# Minibinder mutations against a Rhizobium DUF4263 domain-containing protein

The target is a DUF4263 domain-containing protein from Rhizobium.

Target sequence: MERHVRTMLKLREIDRNFKRRSFNDGVYSATFPFVELANDKPVKILKPIYLGQDDPSRILDHGNKWLFTVNRLKQLLPRDIVFAVEGPTGQSSRRRAFQEAIDQFRASDIQVVDATREHELLEAVRS

Starting binder: NSISAEEVRRRIRSKKERIARLKDPKLALNVAGRMLNLAQANPGISPEEIKEIKRIYMRAQKLAAQ

Folding the sequences together gives this model.
Amino acid sequence: MERHVRTMLKLREIDRNFKRRSFNDGVYSATFPFVELANDKPVKILKPIYLGQDDPSRILDHGNKWLFTVNRLKQLLPRDIVFAVEGPTGQSSRRRAFQEAIDQFRASDIQVVDATREHELLEAVRS
Amino acid sequence: NSISAEEVRRRIRSKKERIARLKDPKLALNVAGRMLNLAQANPGISPEEIKEIKRIYMRAQKLAAQ
Repeated sequence: MERHVRTMLKLREIDRNFKRRSFNDGVYSATFPFVELANDKPVKILKPIYLGQDDPSRILDHGNKWLFTVNRLKQLLPRDIVFAVEGPTGQSSRRRAFQEAIDQFRASDIQVVDATREHELLEAVRS
Repeated sequence: NSISAEEVRRRIRSKKERIARLKDPKLALNVAGRMLNLAQANPGISPEEIKEIKRIYMRAQKLAAQ
């Protein structure tokens, strides 16, 4: 997932604007692989997230981890946060869990794009 | 490497246009919040322009609260 997004950014020669960066509120710490800067200040986060785990509970657990992370570190993060997601194939219960996670991300003002759709990803990166 | 001041201005202009066309007030508020955050991170944006962006954001807040 992260490697695929990095490759796409390199082919478009925009990877140089993104850095791996950690945020820490004194208790909780997390690292984001793609942080875009303006005047050396974070202005956009792009986080690839795989949500195709084998069962619905693991999909929700993984989504909830990243939702918690964003909400916990909210005062330190830029407002422009994009999750590039890859969802499950086939099974309807896993698709339902995936949709629930996506709805929760959007309810927290996180932009969600399909990581497998290059045009959507590039549009979000460039906006 | 940081995105250029010119790219920042392009993105702000694009977001203003999108806010003007959006019918969903919660989505317009989200775009306005992202615009304000981006503008405040860039010292090349004039105080007058920051005030305009803040007014857009405050109006979007009011509409989304209805």

All structures and binding effects here are computed predictions, not laboratory measurements.

## Ile3Ala/Glu7Leu

Versus the parent (the best design so far, here the starting binder), Ile3Ala/Glu7Leu is predicted to bind far worse. Ile3, in the binder's N-terminal loop, lies against target Asn17, Glu36 and Ala38 and shares a backbone hydrogen bond with target Leu37. Binder Glu7, in helix 1, only grazes target Arg126. The candidate cannot be placed reliably. Alanine may be too small to support the loop, although its effect is not isolated.

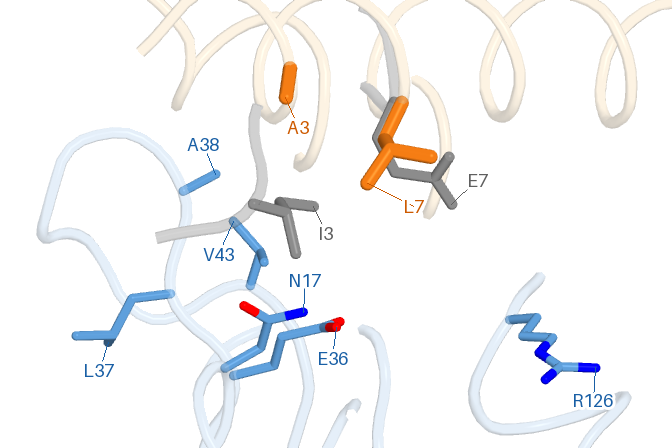
Ile3Ala/Glu7Leu laid onto the parent's pose near target Asn17, Glu36, Leu37 and Arg126, with old side chains gray, new ones orange and target residues blue. In every panel, a dashed line is a polar contact in that particular model; a bond that most other predictions lack is treated as absent in the text.

## Ile3Leu/Glu7Met/Arg34Leu

Relative to the parent, Ile3Leu/Glu7Met/Arg34Leu makes a much poorer predicted binder. Binder Leu3 keeps the isoleucine's contacts, and Met7 brushes target Asn17. In binder helix 2, Leu34 rests on target Arg79 and Asp80 but gives up arginine's salt bridge to Asp80 and hydrogen bonds to Ile81, Asp109 and Gln111. Binder Arg10, Asn37 and Ala41 also lose contacts, so the cost may be spread across the interface.

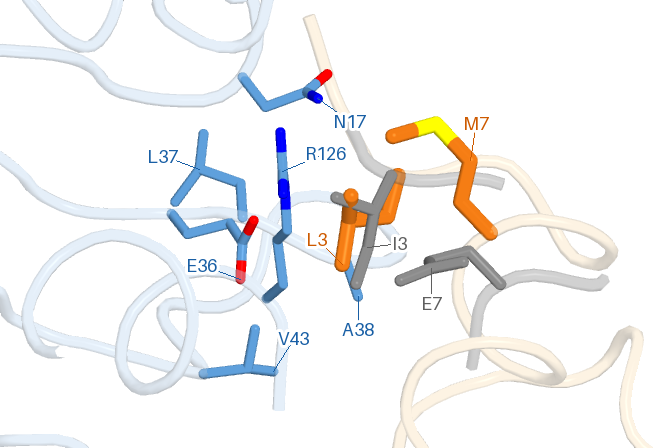
Ile3Leu/Glu7Met beside target Asn17, Glu36, Leu37, Ala38 and Arg126.

## Lys15Tyr/Gly33Thr

Calculations indicate that Lys15Tyr/Gly33Thr strongly disfavors complex formation. The parent's Lys15, in helix 1, hydrogen-bonds to the backbone of the target's last residue, Ser127, while its Gly33, in helix 2, skims target Arg79. No dependable pose emerges. Lost charge at position 15 or added bulk at position 33 could be responsible.

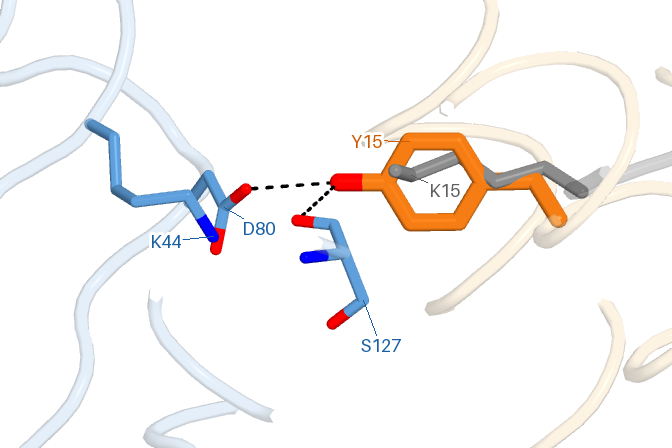
Lys15Tyr with target Lys44, Asp80 and Ser127.

## Arg34Ile/Asn37Val

Against the parent, Arg34Ile/Asn37Val is predicted to leave a far poorer binder. Binder Arg34 makes polar contacts around target Asp80, and Asn37, a helical turn away, hydrogen-bonds to the backbone of target Arg79. The candidate's placement is uncertain. Neither new side chain can hydrogen-bond, and both are β-branched, which may also unsettle helix 2.

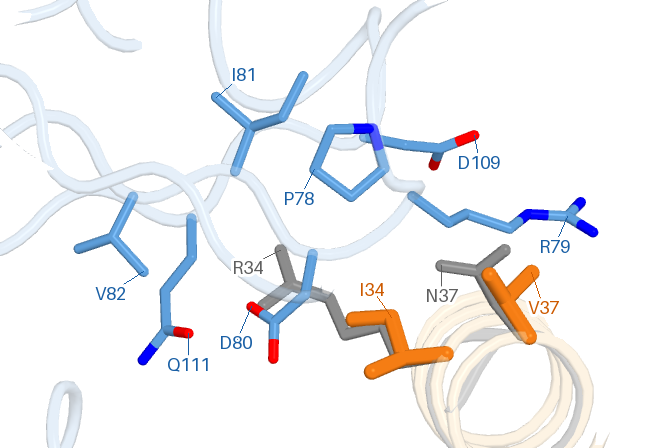
Arg34Ile/Asn37Val laid onto the parent's pose near target Arg79, Asp80, Asp109 and Gln111.

## Ser2Tyr/Ile3Val

For this binder, Ser2Tyr/Ile3Val greatly hinders predicted binding. Binder Ser2 sits against target Leu37 and Ala38 and hydrogen-bonds to Asn39 and Asp40, whereas tyrosine merely leans on Asp40. Binder Val3 keeps the backbone bond to target Leu37 and the contact with Glu36, but no longer reaches Asn17 or Ala38. Binder Arg34 also loses its salt bridge. A looser N-terminal loop is a plausible cause.

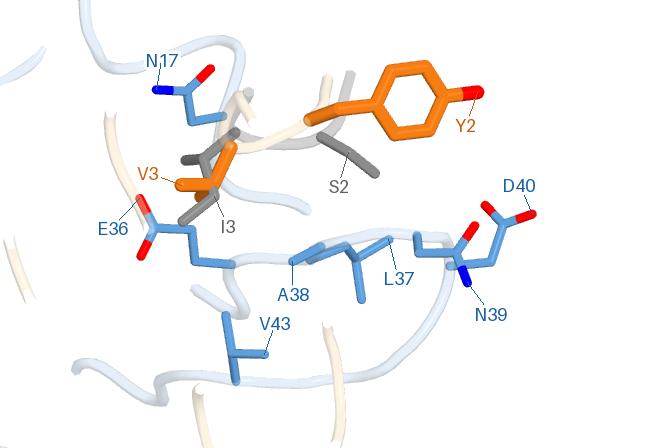
Ser2Tyr/Ile3Val beside target Asn17 and Glu36 through Asp40.

## Ile3Lys/Arg11Asn/Asn30Asp

Relative to the parent, Ile3Lys/Arg11Asn/Asn30Asp seems to heavily disfavor the modelled complex. Binder Arg11, in helix 1, forms a salt bridge with target Glu36 and contacts Arg126 and Ser127. Binder Asn30, in helix 2, hydrogen-bonds to target Asp109. With no trustworthy pose, any of the changes could matter: a charge replaces the hydrophobic Ile3, position 11 loses charge and reach, and position 30 becomes acidic near a target aspartate.

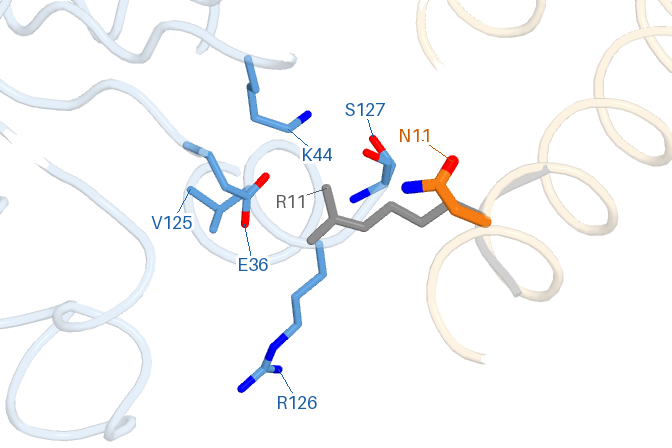
Arg11Asn laid onto the parent's pose near target Glu36, Lys44, Arg126 and Ser127.

## Gly33Ala/Ala41Lys

Versus the parent, Gly33Ala/Ala41Lys is expected to bind much worse. Both mutations enlarge small residues of binder helix 2, where Gly33 is near target Arg79 and Ala41 touches target Lys41. The candidate finds no convincing position. Facing the target's lysine with another lysine could cause crowding and repulsion, though the change at position 33 may contribute.

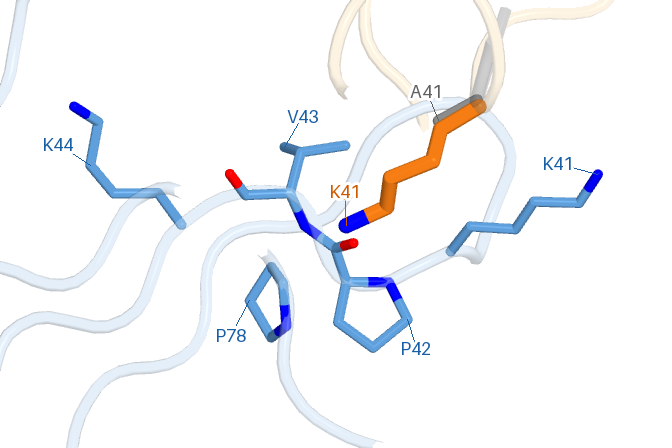
Binder Ala41Lys laid onto the parent's pose near target Lys41, Val43 and Lys44.

## Asn1Ser/Arg11Leu/Tyr57Phe

Relative to the parent, Asn1Ser/Arg11Leu/Tyr57Phe makes a far poorer binder in the predictions. Binder Asn1 has only glancing contact with target Arg16, Asn17 and Lys19. Leucine cannot reproduce Arg11's salt bridge to target Glu36, and phenylalanine lacks the hydroxyl that links Tyr57, in binder helix 3, to target Arg79. These polar losses may explain the result, but the pose is unresolved.

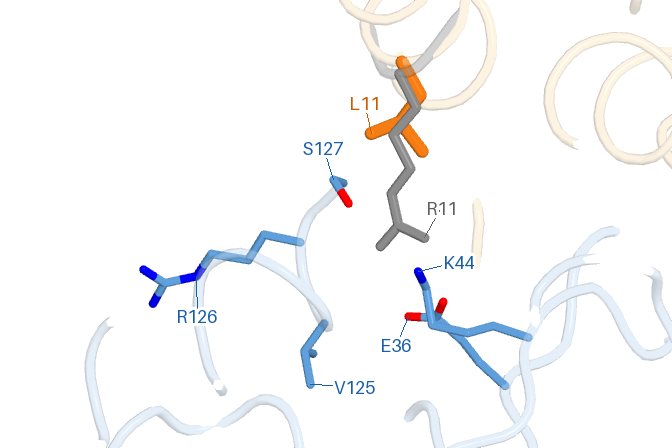
Arg11Leu laid onto the parent's pose near target Glu36, Lys44 and Ser127.

## Ser2Asn/Asn37Gln

Calculations indicate that Ser2Asn/Asn37Gln favors complex formation. Binder Asn2 retains serine's contacts and hydrogen bonds and also nestles against target Asn39. Binder Gln37 still bonds to the backbone of target Arg79 and now reaches Pro78. Slightly longer polar side chains appear to add contact without sacrificing hydrogen bonds, though neither mutation can be credited alone. Both carry forward in the new parent.

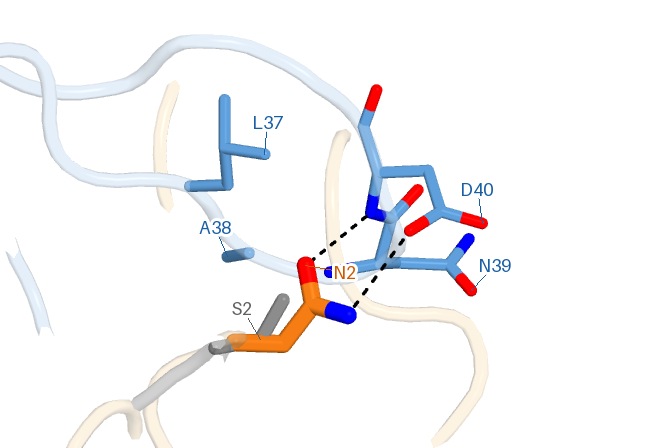
Ser2Asn beside target Leu37, Ala38, Asn39 and Asp40.

## Asn30Asp/Gly33Lys/Arg34Lys

Against the new parent, Asn30Asp/Gly33Lys/Arg34Lys is predicted to leave a much poorer binder. The binder adopts a different pose. Its position 30 leaves target Asp109 and ends up near the like-charged Asp80, while its Lys33 finds no stable partner. Binder Lys34 bonds to the backbone of target Ser127 in place of arginine's contacts around Asp80. An acid facing this acidic patch may encourage the shift.

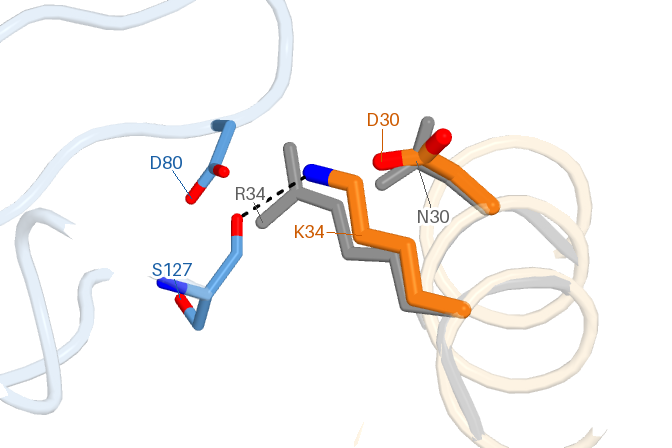
Arg34Lys/Asn30Asp near target Asp80 and Ser127, with the parent laid onto the new pose.

## Val8Phe/Gln37Glu/Leu38Phe

For this binder, Val8Phe/Gln37Glu/Leu38Phe sharply hinders computed binding. Binder Glu37 keeps glutamine's contacts, Phe38 covers target Val43 as leucine does, and Phe8 loses valine's faint contact with target Ala38. Elsewhere, binder Asn30 and Arg34 gain polar interactions with target Asp109, but binder Asn2 loses its hydrogen bonds to target Asp40 and its close fit against Asn39. The bulkier side chains may disturb the seating of the N-terminal loop.

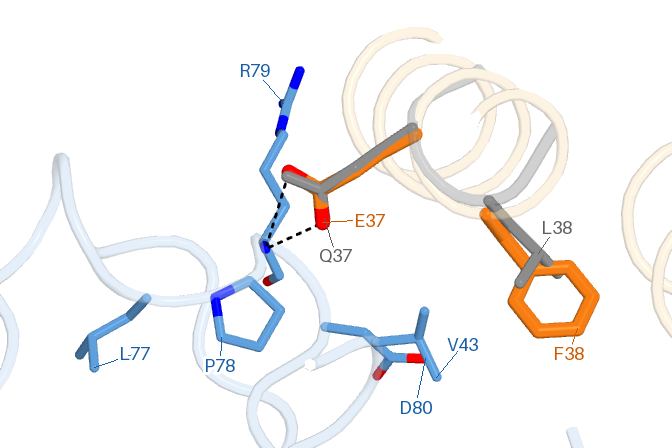
Gln37Glu/Leu38Phe with target Val43, Pro78 and Arg79.

## Asn30Gln/Arg34Asn/Gln61Glu

Relative to the parent, Asn30Gln/Arg34Asn/Gln61Glu seems to favor the modelled complex. Binder Gln30 stays against target Asp109 and adds a hydrogen bond to its backbone. Binder Asn34 still touches target Asp80 but gives up arginine's salt bridge and hydrogen bonds, which therefore appear dispensable here. Binder position 61, in helix 3, has no lasting target contact before or after. Glutamine's longer reach may compensate, but the contacts do not fully explain the gain. This candidate becomes the parent.

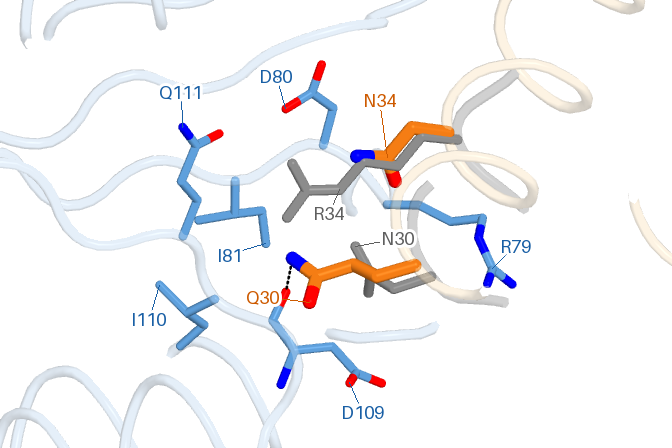
Arg34Asn/Asn30Gln with target Arg79, Asp80, Asp109 and Gln111.

## Asn1Gln/Arg11Asp/Gln30Asn

Versus this parent, Asn1Gln/Arg11Asp/Gln30Asn is predicted to bind far worse. The parent's Asn1 and Gln30 hydrogen-bond to the backbones of target Arg16 and Asp109, respectively, and its Arg11 pairs with target Glu36. The candidate has no well-defined placement. Charge reversal at position 11 could turn attraction into repulsion, and shortening position 30 may cost its hydrogen bond.

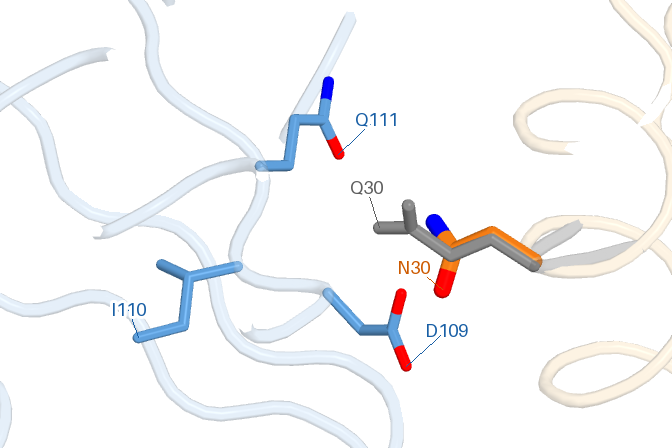
Gln30Asn laid onto the parent's pose near target Asp109, Ile110 and Gln111.

## Lys15Arg/Pro43Tyr

Relative to the parent, Lys15Arg/Pro43Tyr makes a much poorer predicted binder. Like the lysine in this parent, binder Arg15 forms a salt bridge with target Asp80, bonds to the Ser127 backbone and lies near Lys44. Binder Tyr43 meets target Asn39 just as proline does. The contacts do not explain the drop, though proline's rigidity may matter in the loop after helix 2.

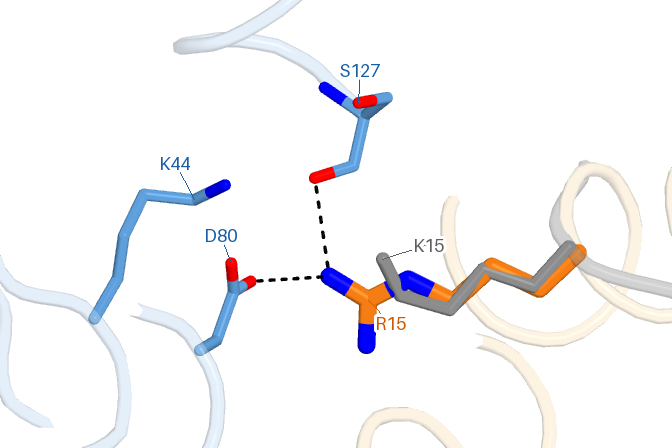
Lys15Arg with target Lys44, Asp80 and Ser127.

## Asn34Phe/Gln37Asp/Tyr57Asn

Calculations indicate that Asn34Phe/Gln37Asp/Tyr57Asn is roughly neutral toward complex formation. Binder Phe34 spreads over target Arg79, Asp80 and Gln111. Binder Asp37 keeps the backbone bond to target Arg79 and adds a salt bridge to it, but loses Pro78. Binder Asn57 drops tyrosine's slight contact with that same arginine. Elsewhere, binder Asn1, Gln40 and Ala41 gain contacts while Arg11 and Gln30 lose some. The gains and losses may cancel, and the parent is retained.

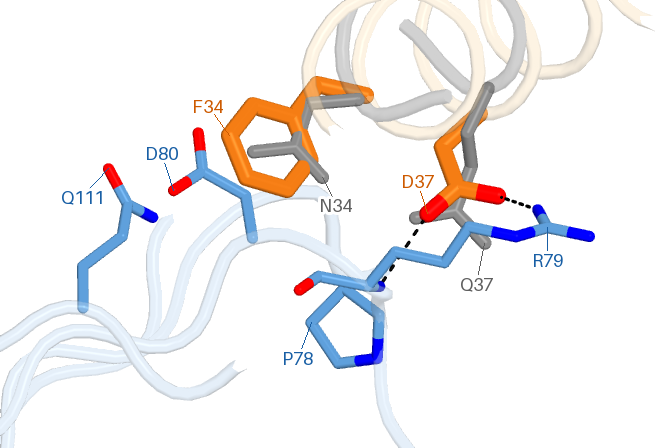
Gln37Asp/Asn34Phe with target Pro78, Arg79, Asp80 and Gln111.

## Asn2Phe/Arg10Met/Gln37Glu

Against the parent, Asn2Phe/Arg10Met/Gln37Glu is predicted to leave a far poorer binder. Phenylalanine lacks the polar group with which binder Asn2 engages target Asn39 and Asp40, and methionine is unlikely to replace binder Arg10's hydrogen bond to the target Arg126 backbone. Binder Glu37 brings a charge to the site facing target Pro78 and Arg79. The pose is too uncertain to interpret, so lost hydrogen bonds are only a possible cause.

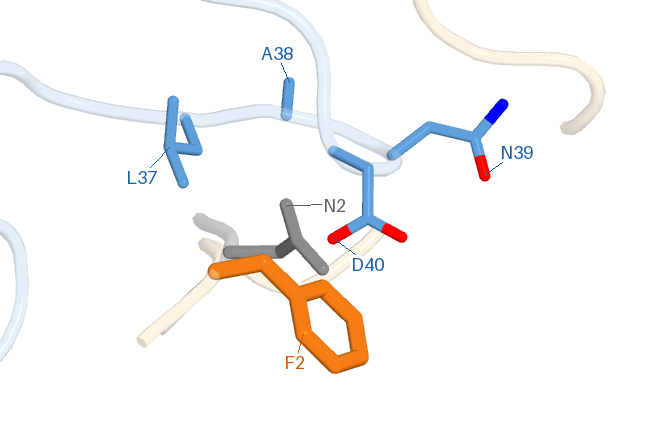
Asn2Phe with target Leu37, Ala38, Asn39 and Asp40.

## Ser2Asn/Asn30Gln/Arg34Asn/Asn37Gln/Gln61Glu

The best design overall combines Ser2Asn/Asn37Gln with Asn30Gln/Arg34Asn/Gln61Glu. It is predicted to bind far better than the starting binder, and its interface is modelled with confidence.

Final binder: NNISAEEVRRRIRSKKERIARLKDPKLALQVAGNMLQLAQANPGISPEEIKEIKRIYMRAEKLAAQ

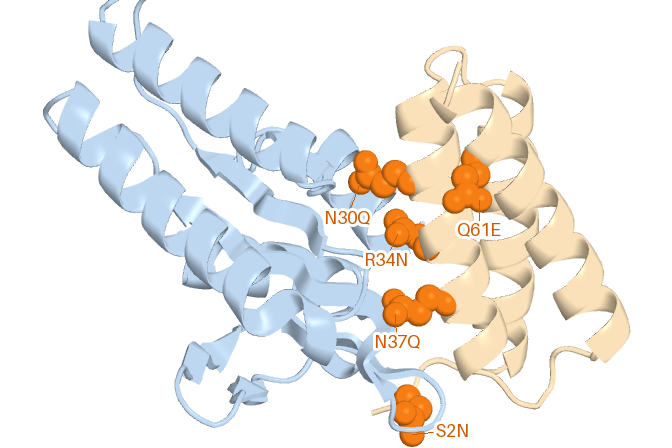
The whole final complex, with the target pale blue, the binder pale orange and side chains that differ from the start as orange spheres.

## What the predictions favor

Every candidate combines mutations, so preferences at single positions are inferences. Along target Glu36 to Asp40, the predictions favor a compact hydrogen-bonding residue such as asparagine at binder position 2, followed by Ile3 with its backbone paired to target Leu37. In binder helix 1, they favor keeping Arg10 for the target Arg126 backbone, Arg11 for target Glu36, and Lys15 for target Asp80 and Ser127.

In binder helix 2, they favor neutral amides: Gln30 at target Asp109, Asn34 at target Asp80, and Gln37 at target Pro78 and Arg79. Position 34 does not need a positive charge, and binder Phe34 with Asp37 and Asn57 is tolerated. Binder Leu38, Ala41 and Pro43 supply nonpolar contact with target Val43, Lys41 and Asn39, respectively.

The predictions argue against aromatics at binder position 2, an acid at 30, glutamate at 37, larger residues at 33 or 41, and replacement of Ile3, Arg11 or Lys15. Overall, they favor modest polar changes that preserve the hydrogen bonds of the N-terminal loop and keep helix 2 bonded to the target's backbone.